Client: The target is nucleoid-associated protein LBA0378, with this sequence: MSRRPNFGGMGMGGMNMQQMMKQAKKLQAQMAEEQENITAQEFVGKSADDLVVATFSGDRKLKDIKIDKDTIDPDDPDMLQDLIIDAVNKGLSQIDEATQASLGKYTKGLM

The starting nanobody, numbered sequentially like the target, is: QVQLQESGGGLVQAGGSLRLSCAASGSTSSVFRFGWYRQAPGKEREQVAGIFSSGKTRYADSVKGRFTISRDNDTVYLQMNSLKPEDTAVYYCAAHLRRVSPGSPLMDYWGQGTQVTVSS

Predicted starting complex, target first:
């Protein structure tokens, strides 16, 4: 598999290997910090007119769900199910967008 | 697919009344809720009233007691009484549909809007 060049003529000594390991550890620490920042944030998915509102943390945990009583109909439970799914999926999509925006620089910018 | 055709907007004096109509056609059996919304220049669009397929209604606090949403088959009405200049906006009808299959997003269809202008 083609990889980062590892470097027949470039510092075959242990010092070049040590520098590469330090850089990799630094990158890993930066990515972990950004993931912690996302995990600490709240993300809210809302169905139409706030009929269902789902609140997530950035680690994709559902922290709260608010359901408008007017969506509760014993003769039509599928309506509430659809609204819950909509709100949940919107909240998860916001986490995906924030993750892309924050961590995308590390996939693009190892330059 | 749902098509919505709005009518009944116009110019009216403060204290007057208007009745908006929204004729829905297409796959209307999947609609679980109709709503009336409005947007004034420079403001976000806001819900004015909604009606569920069960017949339950809800209203924004700013219009309670003055506006009434109702439905007759696939025609939805908004009776607007005691109109105020702050009710001036473009009014939109919307239909909110059930999920058509597992994994599908909920679909919303919107009319093109009708202008309501309330003069003092």
């Amino acid at each position: 598999m083609s990889r980062r060049p590892n470097f027949g003529g470039m510092g075959m000594g242990g010092m070049n290997m040590q520098q590469m390991m330090k850089q990799a550890k630094k990158l890993q620490a930066q990515m972990a910090e950004e993931q912690e920042n996302i995990t600490a944030q709240e993300f809210v998915g809302k169905s139409a007119d706030d009929l269902v509102v789902a609140t997530f943390s950035g680690d994709r945990k559902l922290k709260d769900i608010k359901i408008d009583k007017d969506t509760i109909d014993p003769d039509d439970p599928d309506m509430l199910q659809d609204l819950i799914i909509d709100a949940v999926n919107k909240g998860l999509s916001q986490i995906d967008e924030a993750t892309q925006a924050s961590l995308g620089k590390y996939t693009k910018g190892l330059m | 697919q749902v098509q919505l055709q709005e009518s009944g907007g116009g110019l009216v004096q403060a204290g007057g009344s208007l009745r908006l109509s929204c004729a829905a056609s297409g796959s209307t059996s999947s609609v679980f809720r109709f709503g009336w919304y409005r947007q004034a220049p420079g403001k976000e669009r806001e819900q004015v009233a909604g009606i569920f397929s069960s017949g339950k209604t809800r209203y924004a606090d700013s219009v309670k007691g003055r506006f009434t949403i109702s439905r007759d088959n696939d025609t939805v009405y908004l009776q607007m009484n005691s109109l105020k200049p702050e009710d001036t906006a473009v009014y939109y009808c919307a239909a909110h549909l059930r999920r058509v299959s597992p994994g599908s997003p909920l679909m919303d269809y919107w009319g093109q809007g009708t202008q309501v202008t309330v003069s003092s």

Consultant: All structures and effects discussed here come from computation rather than laboratory measurement.

Client: What does L106K do?

Consultant: It is predicted to weaken binding greatly. In the parent, meaning the best design so far, CDR3 Leu106 rests against Asp82, Leu83 and Asp86 on a target helix. With lysine, the complex cannot be modelled reliably. A positive charge might seem to suit those aspartates, but the site probably needs leucine's nonpolar packing more.

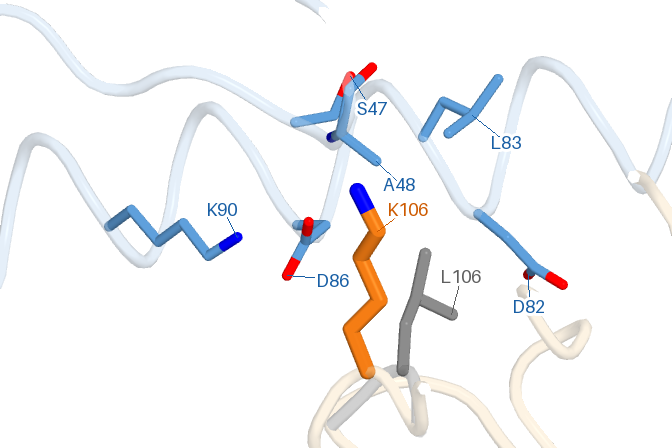
L106K laid onto the parent's pose near target Asp82, Leu83 and Asp86, with the old side chain gray, the new one orange and target residues blue. Each close-up shows one of several predicted models, with close polar atoms joined by dashes; a bond that most other predictions lack is treated as absent in the text.

Client: And S54T/R58G, in CDR2?

Consultant: The calculation strongly disfavors it. The binder's Ser54 only grazes target Asp73, whereas Arg58 lies against target Leu51 and forms a salt bridge with target Asp68. The variant has no dependable placement. Removing arginine's side chain looks the likelier cause, though the substitutions are not separated.

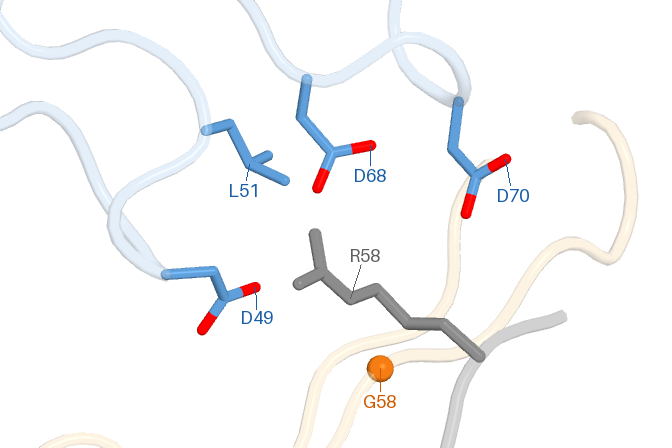
R58G beside target Leu51, Asp68 and Asp70.

Client: How does R33E/S54D fare?

Consultant: This variant is expected to be a weaker binder. In the parent, CDR1 Arg33 pairs with target Asp49 and touches target Leu51, while Ser54 sits near target Asp73. Both substitutions put negative charge near aspartates, so repulsion is plausible, but the new pose is too uncertain to show it.

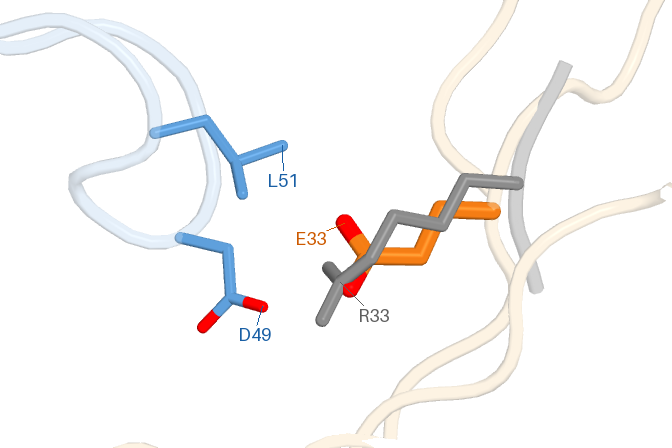
R33E near target Asp49 and Leu51.

Client: What about R33V/S54K at the same positions?

Consultant: It is also predicted to weaken binding. Val33 gives up the salt bridge and only brushes target Asp49. Lys54 gains a salt bridge to target Asp73, and the binder's framework Tyr37 adds a hydrogen bond to the Asp49 backbone. These gains apparently fail to offset either the smaller side chain at 33 or some cost of lysine at 54.

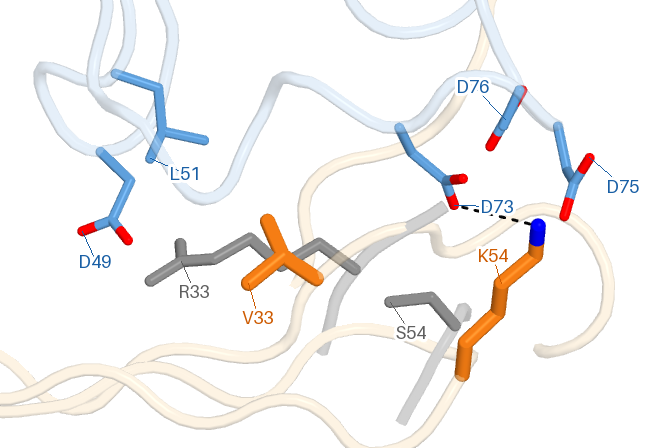
R33V/S54K with target Asp49, Leu51 and Asp73.

Client: What happens with F52Y/L106H?

Consultant: Predicted binding is much weaker, and no trustworthy pose emerges. The parent's CDR2 Phe52 lies against target Leu51, Asp70, Thr71 and Met79, and Leu106 meets the target helix around Leu83. Making both side chains more polar may spoil two hydrophobic contacts at once, though their shares are unknown.

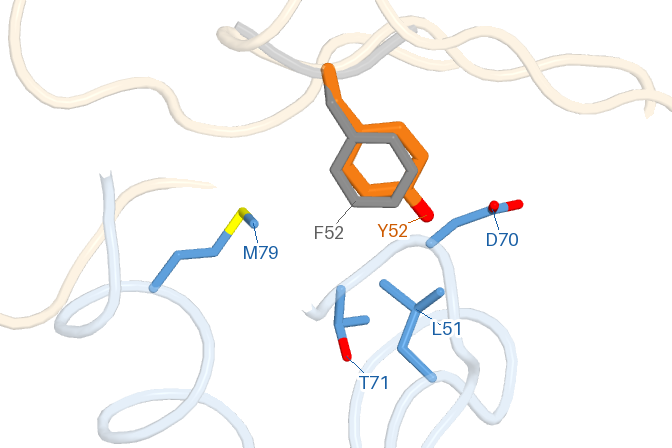
F52Y laid onto the parent's pose among target Leu51, Asp70, Thr71 and Met79.

Client: And S53A/K56L, in CDR2?

Consultant: The calculation disfavors the pair. Ala53 loses serine's faint contact with target Asp76, while Leu56 touches target Asp70 as lysine does, but without a complementary charge. Elsewhere, binder Tyr37 lets go of target Asp49, and Phe52 of target Asp70. Those losses may outweigh a new hydrogen bond from binder Gln47 to the Asp49 backbone and a contact between Leu106 and target Ile85.

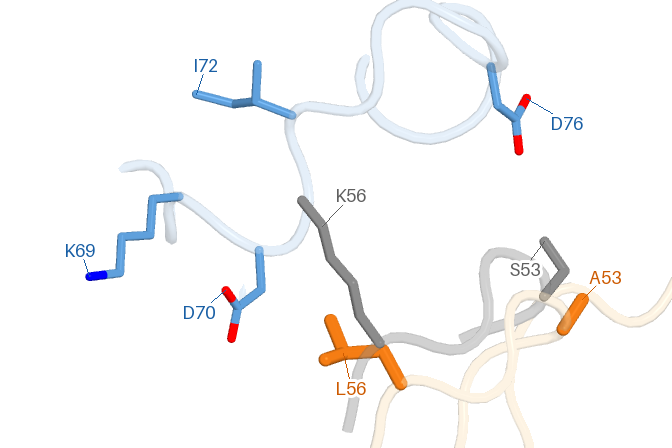
S53A/K56L near target Asp70 and Asp76.

Client: What does F32Y do?

Consultant: It is predicted to strengthen binding, and this variant becomes the parent. CDR1 Tyr32 sits against target Met79 and Leu83 just as phenylalanine does, keeping an aromatic ring on that hydrophobic patch. The hydroxyl has no evident partner, so the contacts do not explain the gain.

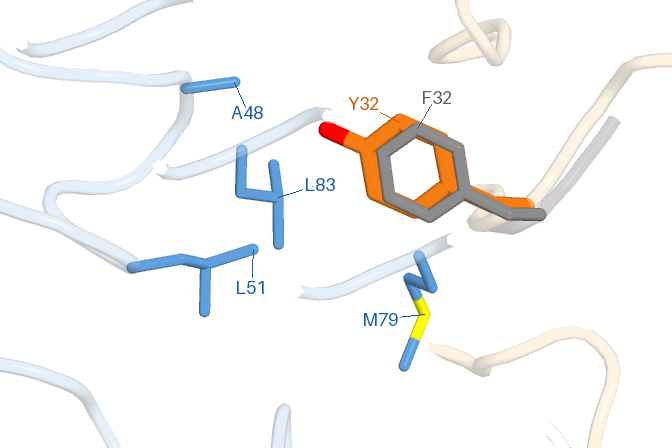
F32Y beside target Met79 and Leu83.

Client: How about S104E/M107Q, in CDR3?

Consultant: The calculation favors it, so both substitutions are carried forward. Neither position holds a lasting contact with the target before or after. However, the backbone of binder Leu106 gains a hydrogen bond to target Asp86, suggesting that one or both substitutions help the loop settle against the helix.

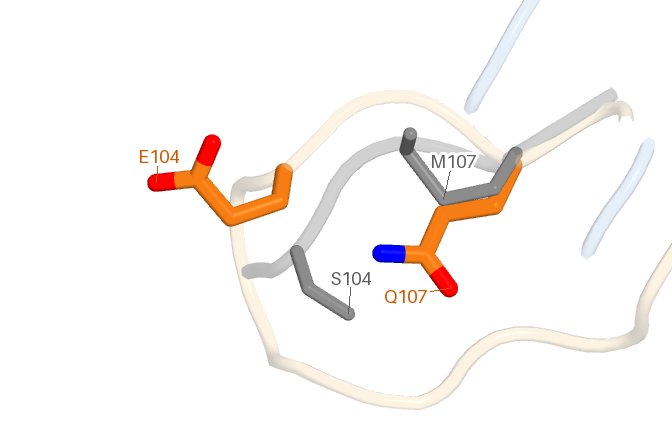
S104E/M107Q, with no target residue close enough to be drawn.

Client: And R33L/R98G?

Consultant: This variant is expected to be a stronger binder and becomes the parent. It gives up the salt bridges from Arg33 to target Asp49 and from CDR3 Arg98 to target Asp76. Leu33 only skims target Asp49 and Leu51, and Gly98 just reaches target Asp82, while framework Gln47 gains a hydrogen bond to Asp49. Salt bridges can be worth little once the cost of shedding water is paid, and glycine may let the loop relax, but neither substitution can be credited alone.

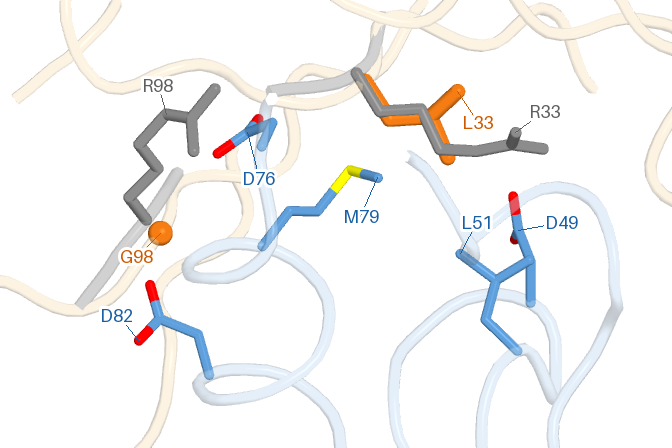
R33L/R98G with target Asp49, Leu51, Asp76 and Asp82.

Client: What does F52Y do by itself?

Consultant: It is predicted to weaken binding, so Phe52 stays. Tyrosine keeps the contacts with target Asp70 and Met79 but loses target Leu51. Its hydroxyl may be awkward to accommodate on this partly nonpolar surface.

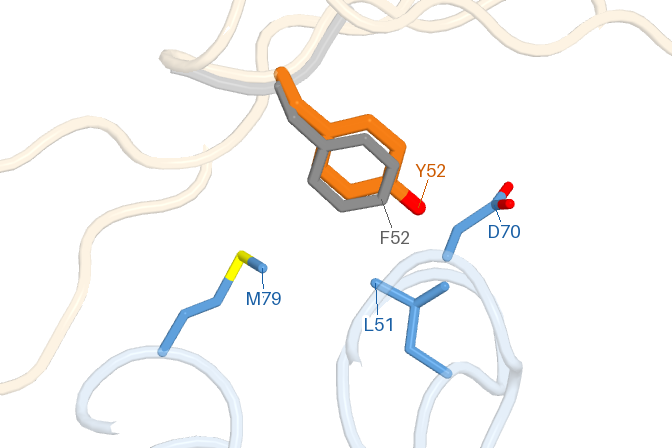
F52Y among target Leu51, Asp70 and Met79.

Client: What about G103Q/L106F?

Consultant: The pair is disfavored by the calculation. Binder position 103 makes no persistent target contact either way. Phe106 still meets target Asp82 and Asp86, and both it and binder Arg99 reach target Ile85, but the contact with target Leu83 and the backbone hydrogen bond to Asp86 disappear. The ring may fit the helix less well, or the loop may miss glycine's flexibility.

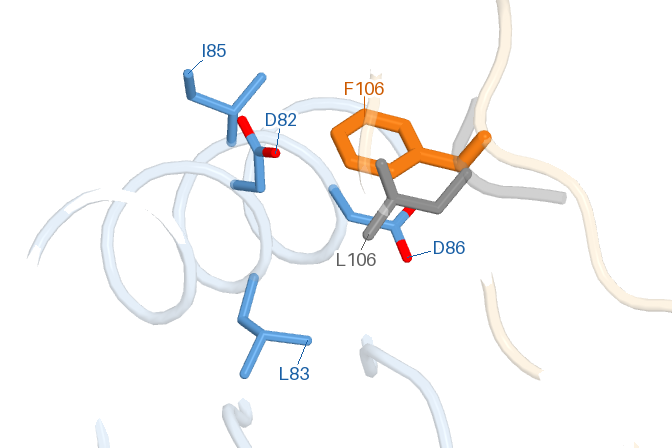
L106F beside target Asp82, Leu83, Ile85 and Asp86.

Client: How does Y32H fare?

Consultant: A weaker binder is expected. His32 keeps target Met79 and adds a hydrogen bond to target Asp82, but loses tyrosine's contact with target Leu83. Covering the hydrophobic patch with a larger ring seems to matter more than this polar bond.

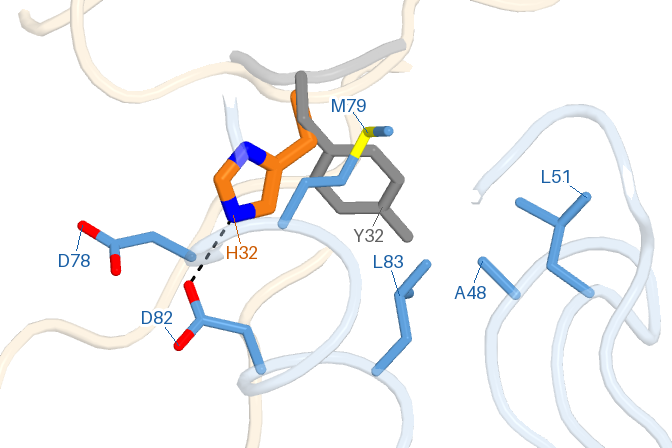
Y32H near target Met79, Asp82 and Leu83.

Client: And F52L?

Consultant: Predicted binding is essentially unchanged, and the parent is kept. Leu52 retains target Asp70 but loses target Leu51 and Met79. Binder Arg58 now lies against Leu51, and Leu33 against target Asp49. Meanwhile, the binder loses Gln47's hydrogen bond to Asp49, Lys56's salt bridge to Asp70 and Leu106's contact with target Leu83. These shifts apparently balance, suggesting that position 52 need not be aromatic.

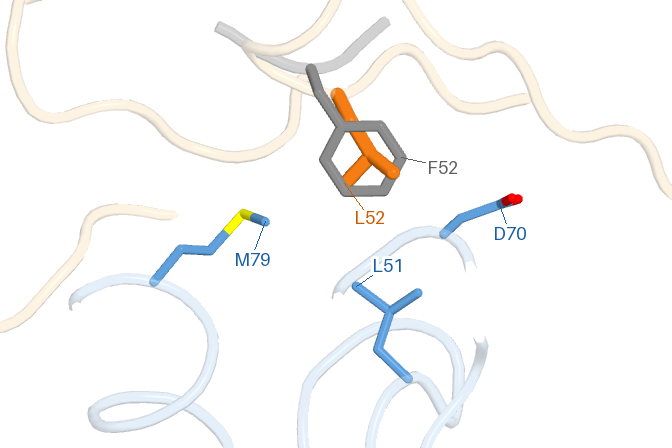
F52L among target Leu51, Asp70 and Met79.

Client: What happens with H96G/G98E, in CDR3?

Consultant: It is predicted to weaken binding sharply. Gly96 loses histidine's contact with target Ala48, and Glu98, like the glycine it replaces, hardly meets target Asp82. Lost packing, an altered loop shape and an acid near an aspartate could each contribute.

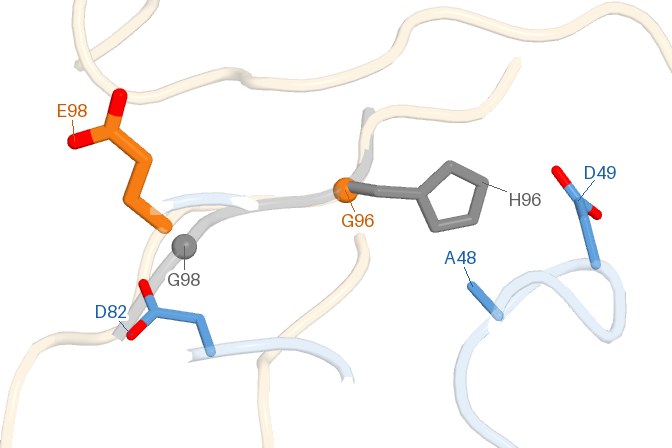
H96G/G98E with target Ala48, Asp49 and Asp82.

Client: And S54T/H96S?

Consultant: The calculation disfavors this variant. Thr54 makes fuller contact with target Asp73 than serine does, but Ser96 scarcely reaches target Ala48, and binder Gln47 loses its hydrogen bond to target Asp49. Histidine's bulk may support the binder against this target loop, although a cost from threonine cannot be excluded.

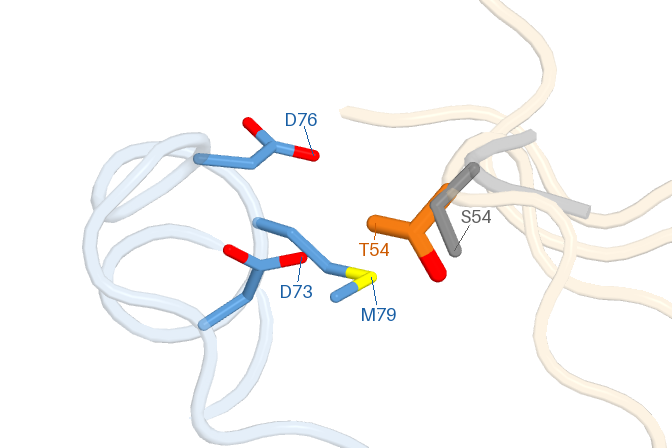
S54T near target Asp73, Asp76 and Met79.

Client: What does S54V/R58W do?

Consultant: This is expected to be a far weaker binder, with no reliable placement on the target. In the parent, Ser54 is marginally in contact with target Asp73, while Arg58 forms salt bridges with target Asp68 and Asp70. Bulky, neutral tryptophan cannot replace that charge pairing, which is the likelier problem, though valine may add to it.

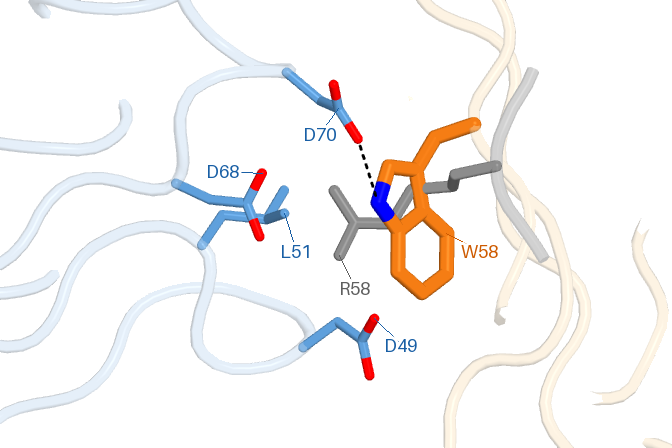
R58W beside target Leu51, Asp68 and Asp70.

Client: How about L106T/D108G?

Consultant: Binding is predicted to weaken. Thr106 touches and hydrogen-bonds to target Asp86 but lacks leucine's contacts with target Asp82 and Leu83. Gly108 also loses aspartate's slight contact with target Ala48. Threonine is probably too short to cover the helix surface, although the glycine may also loosen CDR3.

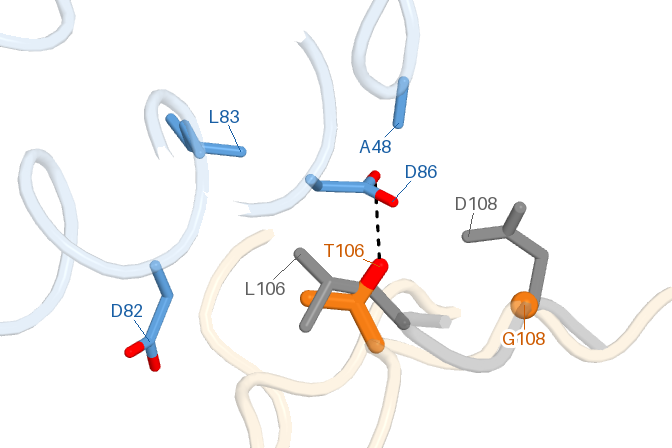
L106T/D108G with target Ala48, Asp82, Leu83 and Asp86.

Client: And R99H/L106F?

Consultant: The calculation heavily disfavors it. CDR3 Arg99 holds target Asp82 through packing, a salt bridge and a backbone hydrogen bond, whereas the shorter, mostly neutral His99 only grazes it. Phe106 again loses target Leu83 and the backbone hydrogen bond to target Asp86. Together they probably undo much of the loop's grip on the helix.

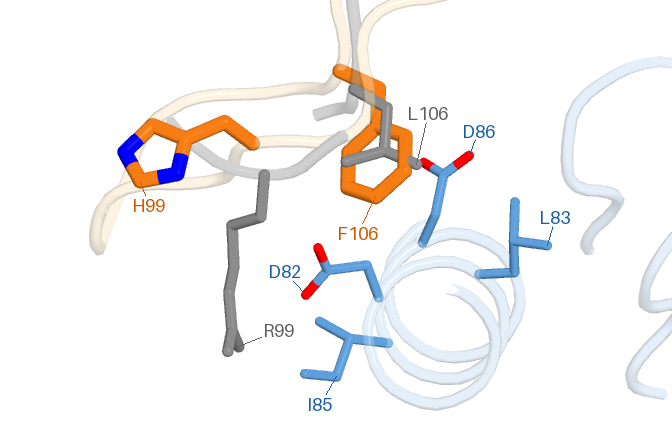
R99H/L106F beside target Asp82, Leu83 and Asp86.

Client: Which design comes out best overall?

Consultant: The one carrying F32Y/R33L/R98G/S104E/M107Q, which has a confidently modelled interface and is expected to bind far more strongly than the starting nanobody. Its sequence is: QVQLQESGGGLVQAGGSLRLSCAASGSTSSVYLFGWYRQAPGKEREQVAGIFSSGKTRYADSVKGRFTISRDNDTVYLQMNSLKPEDTAVYYCAAHLGRVSPGEPLQDYWGQGTQVTVSS

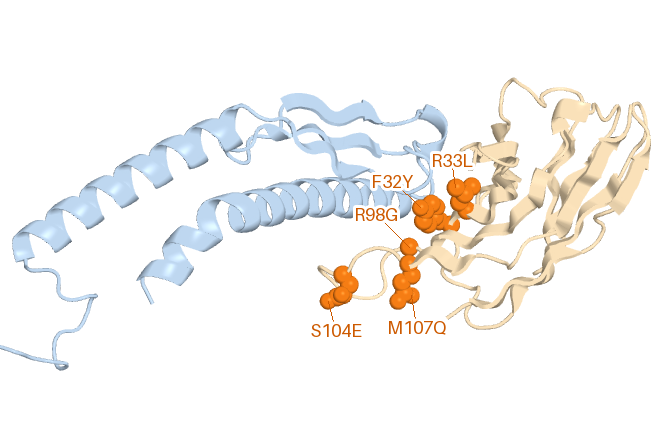
The whole final complex, with the target pale blue, the binder pale orange and side chains that differ from the start as orange spheres.

Client: What does this target want from a binder?

Consultant: The predictions favor nonpolar cover for target Leu51, Met79 and Leu83, with charged and polar partners for the surrounding aspartates. On the binder, the cover comes from tyrosine at 32, phenylalanine or leucine at 52, and leucine at 106. Binder Lys56 pairs with target Asp70, Arg58 with target Asp68 and Asp70, and Arg99 with target Asp82. Framework Tyr37 and Gln47 hydrogen-bond to target Asp49, and binder His96 rests on target Ala48.

Not every aspartate needs a salt bridge: the calculation prefers binder Leu33 with Gly98 over two arginines, and also favors Glu104 with Gln107 outside the contact surface. It argues against histidine at 32, tyrosine at 52 and lysine at 106. From paired substitutions only, it also discourages other replacements of Leu106, changing Ser54, removing Arg58, His96 or Arg99, and placing acids at 33 or 98, close to the target's own.